How does a small antibody domain grip a surface where oily and charged groups sit side by side? Nonpolar side chains benefit from being covered, while charges pay for losing their water unless they find a partner. That is the problem posed by this site, made of helices, strands and loops on a bacterial EthD family reductase.

The target sequence is: MKEGRYLWLVTSKAAPGKEEEYNKWYDQHVATFFKFPGLKRVVRNRCYQPMQNPDSCPQYVVIYEFDKKEDLEVFVKSDAAEAARKEFEEGWKGFGDFLWSGWYEPVKKLER

The starting binder, a nanobody, is: QVQLVESGGGLVQPRGSLRLSCAASGFTYPILFSSWYRQAPGKEREMVSTIDNYLGVINYSDSVKGRFTISRDNAKNTVYLHMNSLKPEDTAVYYCNARDSRGNPWGQGTQVTVSS

Modelled complex:
């Protein structure tokens, strides 16, 4: 019945020697975003085994999941998103680098 | 060497138009925020417009909404400020600002003068 979810993928890497600080900050950062009720799931993922083109494999990918496209539009204007933006502006102290991000729509879903 | 270079300023009549450009070079990682600020003599620097690529949002100050448009050309790594319906109170030095993961540099500024 339900289509796949809409995703916001955000990739980054920690600066050398700064991974603990980077992860501590980012764990709070995703929790700040998660205060938005339309954000149904957030998972932070670390690459444990790069495959093809290892140099272009992001060290971390965060996957934010929304049920509907409309939730994305409300999300970016939400108090949670504004708090997270302010958190980044005030608290990101060069302990990592953002690589790429994008919004993804579902195309095909299979479930067990 | 990270640089931001503004251009396109000048003298213009009221209700005229100008396009400012901010060319970025030397950035290794994506620019997450691009902004235009302005500062009139004796006043504090104020935000004019922002492209927030972190959340995918564009914002304008109330004083320029409906008259100014910010845009970005990714191929040229350049941000524009299209200024229409210019007023004498828009007279200022306009500064470009950008932020990536590492820093938040400013350009040198470009003068916009709207005659009375």
């Amino acid at each position: 019945m339900k289509e796949g979810r809409y995703l916001w993928l955000v990739t980054s890497k920690a600066a050398p020697g700064k991974e603990e600080e980077y992860n501590k900050w980012y764990d709070q950062h995703v929790a700040t975003f998660f205060k938005f009720p339309g954000l149904k799931r957030v998972v932070r993922n670390r690459c444990y085994q790069p495959m093809q083109n290892p140099d272009s494999c992001p060290q971390y990918v965060v996957i934010y999941e929304f049920d509907k496209k409309e939730d994305l539009e409300v999300f970016v204007k939400s108090d949670a998103a504004e708090a997270a933006r302010k958190e980044f502006e005030e608290g990101w102290k060069g302990f990592g680098d953002f690589l790429w991000s994008g919004w993804y729509e579902p195309v095909k879903k299979l479930e067990r | 060497q990270v640089q931001l270079v503004e251009s396109g300023g000048g003298l213009v009549q009221p209700r005229g138009s100008l396009r400012l450009s901010c060319a970025a070079s030397g950035f290794t990682y994506p620019i997450l925020f691009s902004s235009w600020y302005r500062q009139a003599p004796g006043k504090e620097r104020e935000m004019v417009s922002t492209i927030d690529n972190y959340l995918g949002v564009i914002n304008y100050s109330d004083s320029v909404k409906g008259r100014f448009t910010i845009s970005r050309d990714n191929a040229k790594n350049t941000v524009y400020l299209h200024m229409n319906s210019l007023k004498p109170e828009d007279t200022a030095v306009y500064y470009c600002n950008a932020r990536d993961s590492r820093g938040n540099p400013w350009g040198q500024g470009t003068q916009v003068t709207v005659s009375s």

Numbering runs sequentially along each chain, without an antibody scheme, and CDR1, CDR2 and CDR3 are the nanobody's binding loops. All structures and outcomes here are computed predictions, untested by experiment. Each round mutates the current lead, the best design so far, and is compared with it.

## Round 1: Position 54

Q: What happens with leucine in place of Tyr54, in the binder's CDR2?

A: The design ranks worse. Tyrosine hydrogen-bonds to the target's His29 and lies against its Phe33, Phe88 and Phe98. With leucine, the model cannot place the binder reliably, so this version of the interface may depend on those contacts. The starting design stays.

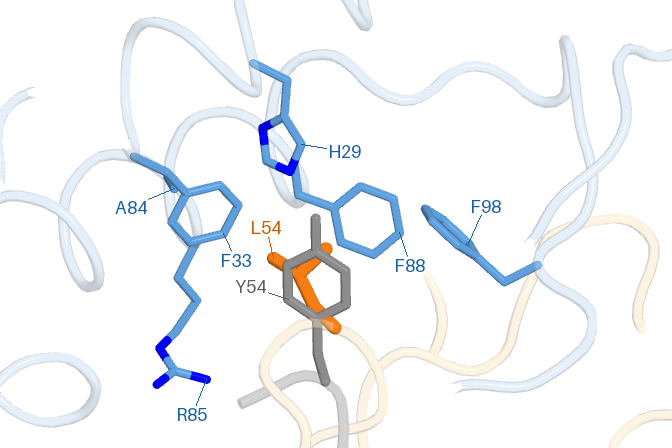
Leucine (orange) in place of Tyr54 (gray), with target residues including His29, Phe33, Phe88 and Phe98 in blue. Here and below, any dashes link polar atoms that lie close in one sampled model; some don't hold up in repeat predictions, and the text doesn't count them.

## Round 2: Position 59

Q: How does glutamate in place of Asn59, in CDR2, fare?

A: Predicted binding is stronger. Asparagine has no lasting partner, whereas glutamate forms a salt bridge with the target's Arg85. That attraction apparently outweighs repulsion from the target's nearby Glu82. The mutation is kept.

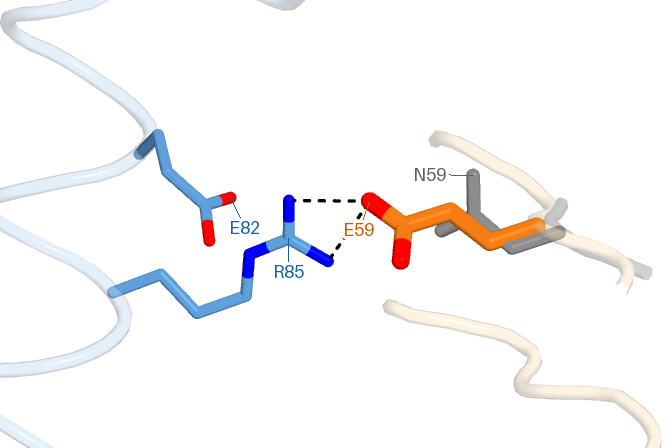
Glutamate in place of Asn59, with the target's Glu82 and Arg85.

## Round 3: Position 52

Q: What about asparagine in place of Asp52, also in CDR2?

A: This is predicted to be advantageous, and it joins the lead. Aspartate's salt bridge to the target's Arg85 gives way to a glancing contact. With the binder's Glu59 already serving that arginine, another negative charge may cost more to bury than it returns.

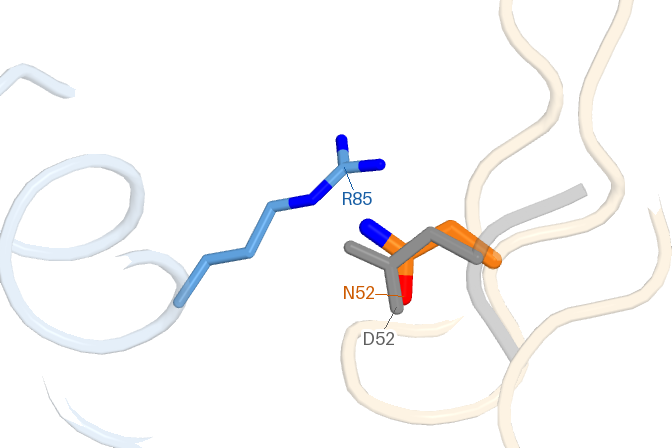
Asparagine in place of Asp52, with the target's Arg85.

## Round 4: Position 99

Q: What follows from tyrosine in place of Arg99, in CDR3?

A: The design ranks far worse and is dropped. Arginine rests against the target's Phe88 and Glu89 and hydrogen-bonds to the Glu89 backbone. Tyrosine leaves no dependable binding arrangement, perhaps because a rigid ring cannot copy arginine's flexible reach.

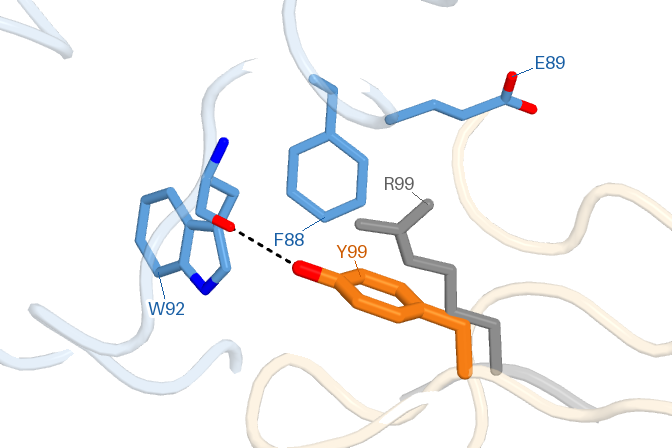
Tyrosine in place of Arg99, with the target's Phe88, Glu89 and Trp92.

## Round 5: Positions 53, 55 and 56

Q: How does CDR2 respond to threonine in place of Asn53, methionine in place of Leu55 and isoleucine in place of Gly56?

A: Predicted binding is much weaker, so the lead stands. Beforehand, Asn53 grazes the target's Ser101, Leu55 contacts its Phe33 and Ala81, and Gly56 has no steady partner. Afterward the binder's placement is uncertain, and no single mutation can be blamed.

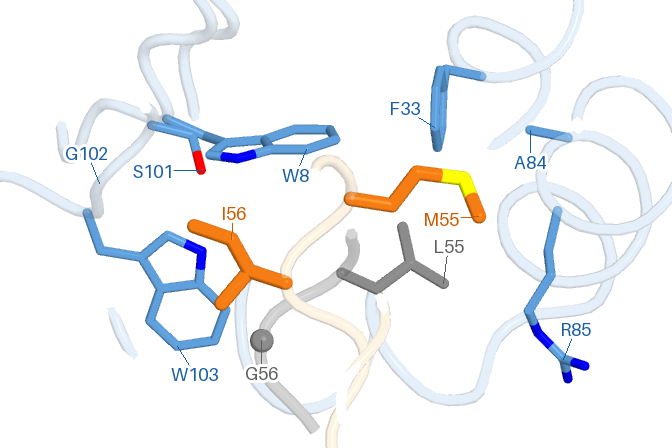
Methionine in place of Leu55 and isoleucine in place of Gly56, with target residues including Trp8, Phe33 and Trp103.

## Round 6: Position 56

Q: What does alanine in place of Gly56 do alone?

A: It ranks worse and is set aside. Neither residue holds a target contact, and the binder's Tyr54 even gains one with the target's Phe33. Contacts do not explain the result, but CDR2 may need a backbone shape that glycine adopts most easily.

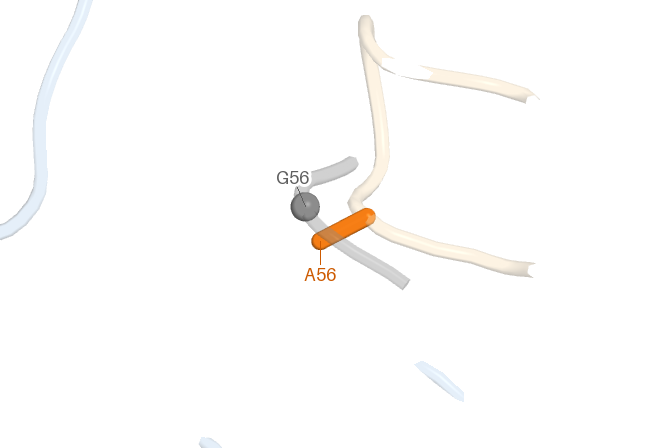
Alanine in place of Gly56, with no target residue close enough to draw.

## Round 7: Position 55

Q: What is the effect of aspartate in place of Leu55, in CDR2?

A: The mutation is predicted to be severely damaging and is discarded. Leucine sits against the target's Phe33 and Ala81, while aspartate yields no trustworthy model of the complex. A charge is probably costly among these nonpolar neighbours.

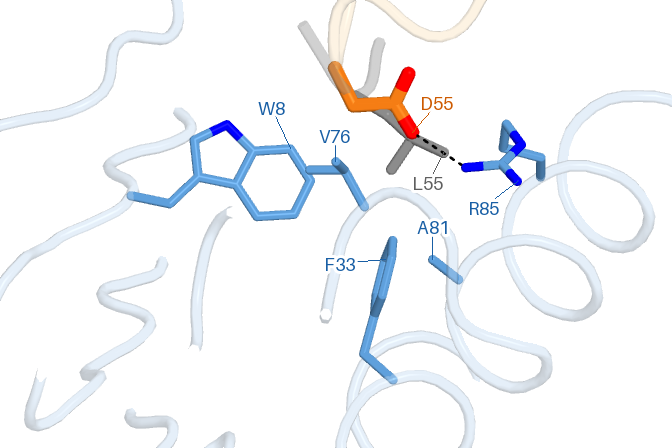
Aspartate in place of Leu55, with target residues including Trp8, Phe33 and Ala81.

## Round 8: Positions 50, 54 and 103

Q: What comes of isoleucine in place of Thr50 and leucine in place of Tyr54, both in CDR2, plus glutamate in place of Gly103 in CDR3?

A: The combination ranks better, and all three are carried forward. Ile50 presses against the target's Arg85, which threonine only brushes. Leu54 gives up tyrosine's contacts with the target's His29 and Phe88, keeps Phe98, and makes backbone hydrogen bonds to Trp8 and Ser101. Binder position 103 has no steady contact either way.

The interface also shifts. The binder's Leu55 trades the target's Phe33 and Ala81 for Phe75 and a backbone hydrogen bond to Trp103. Binder Arg99 gains a hydrogen bond to the target's Trp92 backbone, while binder Pro30 loses its packing against target Leu99. No one mutation earns the credit, and since Leu54 ranks worse in round 1, its value seems to depend on its surroundings.

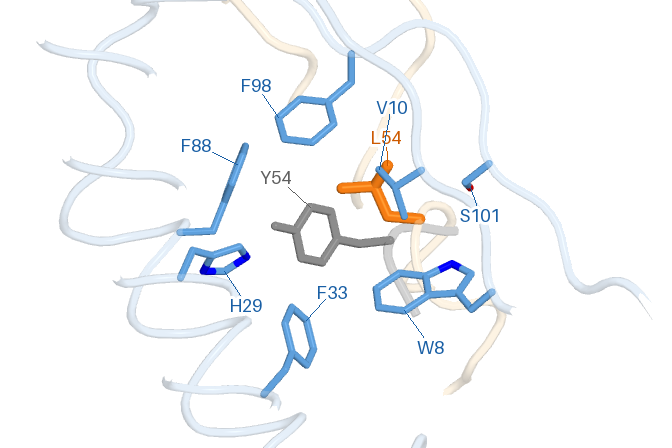
Leucine in place of Tyr54, with target residues including Trp8, His29, Phe98 and Ser101.

## Round 9: Position 56

Q: In this lead, what does asparagine in place of Gly56 bring?

A: Predicted binding is far weaker, and glycine stays. Both residues only skim the target's Trp103, but binder Ile50 loses target Arg85, and binder Leu54 loses target Phe98 and Ser101. As with alanine, a side chain here may disturb the loop.

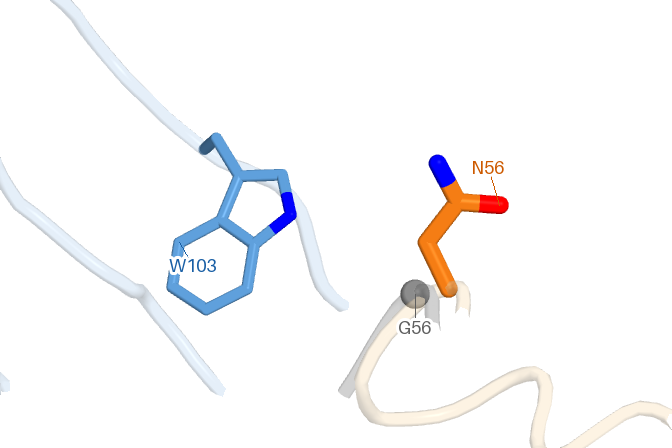
Asparagine in place of Gly56, with the target's Trp103.

## Round 10: Position 32

Q: How does tryptophan in place of Leu32, in CDR1, turn out?

A: It ranks far worse and is not kept. Leucine nestles against the target's Phe88 and Phe98. With tryptophan the prediction settles on no clear placement, suggesting that the larger ring does not fit.

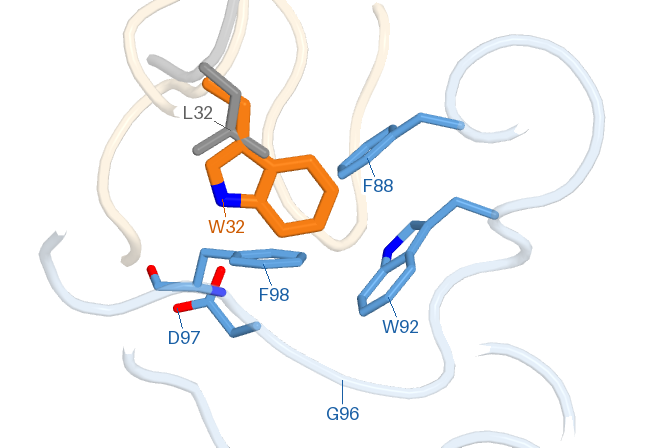
Tryptophan in place of Leu32, with target residues including Phe88, Trp92 and Phe98.

## Round 11: Position 99

Q: And asparagine in place of Arg99, in CDR3?

A: Predicted binding is weaker, so arginine remains. Asparagine hardly reaches the target's Phe88 and loses the hydrogen bonds to its Glu89 and Trp92 backbone. Nearby, binder Ser101 shifts its packing from target Asp97 to Trp92, and binder Arg102 leans on Asp97. Taken with round 4, this suggests that both length and hydrogen-bond donors matter.

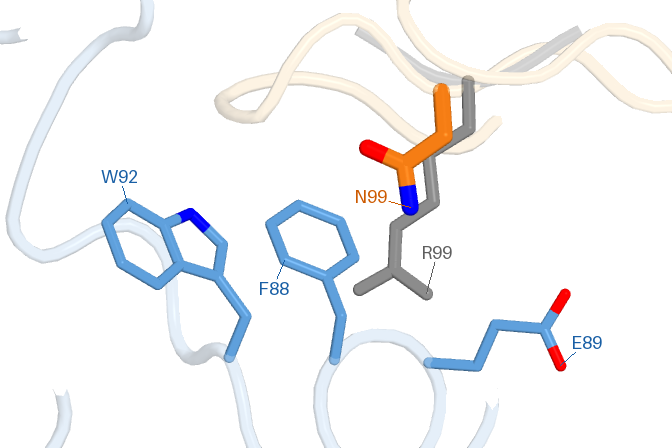
Asparagine in place of Arg99, with the target's Phe88, Glu89 and Trp92.

## Round 12: Position 54

Q: What changes with threonine in place of Leu54, in CDR2?

A: This is predicted to be highly damaging, and the lead is unchanged. Threonine keeps the backbone hydrogen bond to the target's Trp8 but loses Ser101 and Phe98. Binder Ile50 and Leu55 also let go of target Arg85 and Phe75, respectively, though binder Tyr29 gains a hydrogen bond to target Asp97. Threonine may be too short and polar to seat the loop.

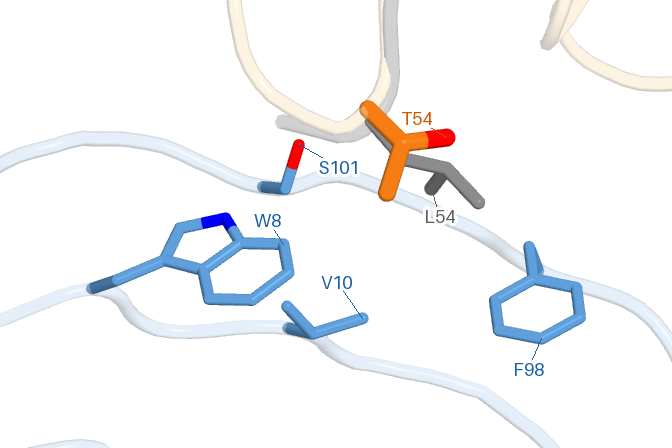
Threonine in place of Leu54, with the target's Trp8, Val10, Phe98 and Ser101.

## Round 13: Position 59

Q: Where does tyrosine in place of Glu59, in CDR2, leave the design?

A: It ranks worse, so glutamate stays. Tyrosine still lies against the target's Arg85 and avoids repelling Glu82, but it forms no salt bridge. As in round 2, the charge pairing appears worth its price.

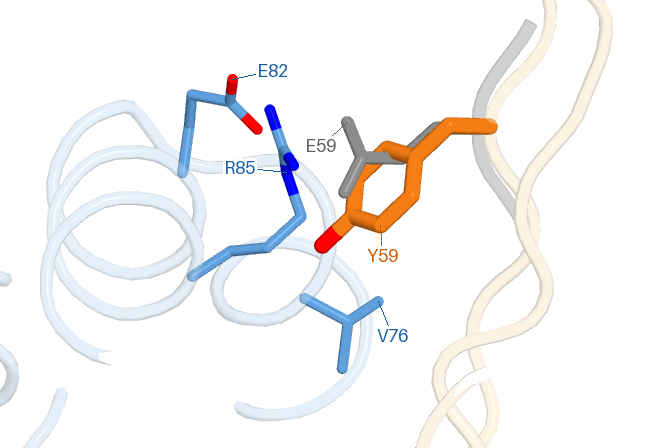
Tyrosine in place of Glu59, with the target's Val76, Glu82 and Arg85.

## Round 14: Position 100

Q: What results from threonine in place of Asp100, in CDR3?

A: Predicted binding is stronger, and this becomes the current lead. Neither residue steadily touches the target, and binder Arg99 even loses its packing against target Glu89, so contacts offer no explanation. Removing a negative charge from a loop facing acidic residues might help.

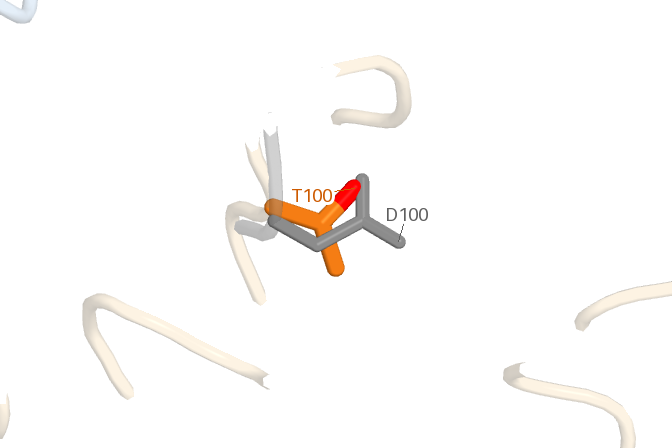
Threonine in place of Asp100, with no target residue near enough to show.

## Round 15: Positions 30, 55 and 99

Q: What about leucine in place of Pro30, tyrosine in place of Leu55 and valine in place of Arg99, spanning all three CDRs?

A: The set ranks far worse and is dropped. In the lead, Pro30 lightly touches the target's Phe98 and Leu99, Leu55 contacts its Trp8, Phe75 and Val76, and Arg99 engages its Phe88, Glu89 and Trp92. The mutant cannot be positioned with confidence. Losing arginine is a plausible contributor, but the effects are not separable.

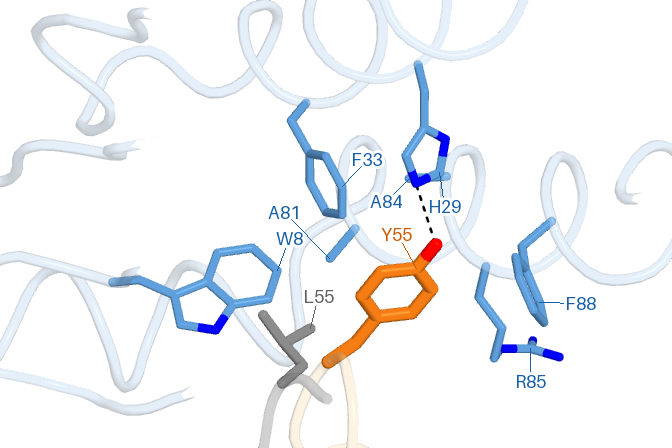
Tyrosine in place of Leu55, with target residues including Trp8, His29 and Phe33.

## Round 16: Position 102

Q: What does serine in place of Arg102, in CDR3, do?

A: Predicted binding is much weaker, and arginine is retained. Its salt bridge with the target's Asp97 disappears, and serine finds no stable partner, probably being too short and lacking the charge.

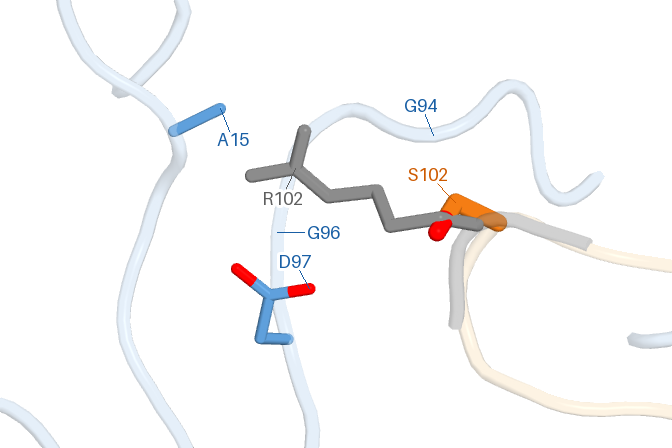
Serine in place of Arg102, with the target's Ala15, Gly94, Gly96 and Asp97.

## What this target wants

The best design is the lead from round 14, which ranks far better than the start and has a confidently predicted interface. It carries Ile50, Asn52, Leu54, Glu59, Thr100 and Glu103.

Its sequence is: QVQLVESGGGLVQPRGSLRLSCAASGFTYPILFSSWYRQAPGKEREMVSIINNLLGVIEYSDSVKGRFTISRDNAKNTVYLHMNSLKPEDTAVYYCNARTSRENPWGQGTQVTVSS

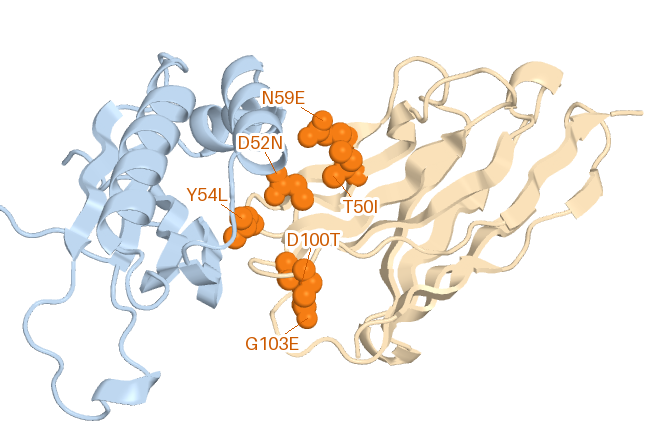
The final complex, with the target pale blue, the binder pale orange and side chains that differ from the start as orange spheres.

The predictions favor moderately sized nonpolar side chains against the target's aromatic residues. Binder Leu32 meets Phe88 and Phe98, Leu54 meets Phe98, and Leu55 meets Trp8, Phe75 and Val76. The two CDR2 leucines also make backbone hydrogen bonds to the target's strands.

They favor well-placed charges too. Binder Glu59 pairs with target Arg85, which is also covered by binder Phe33 and Ile50. Binder Arg102 pairs with target Asp97, and binder Arg99 reaches the backbone of target Glu89 and Trp92.

On the binder, the predictions favor keeping glycine at 56 and, in this setting, neutral residues at 52 and 100. They argue against tryptophan at 32, a small polar residue at 54, a negative charge at 55, and giving up Glu59, Arg99 or Arg102.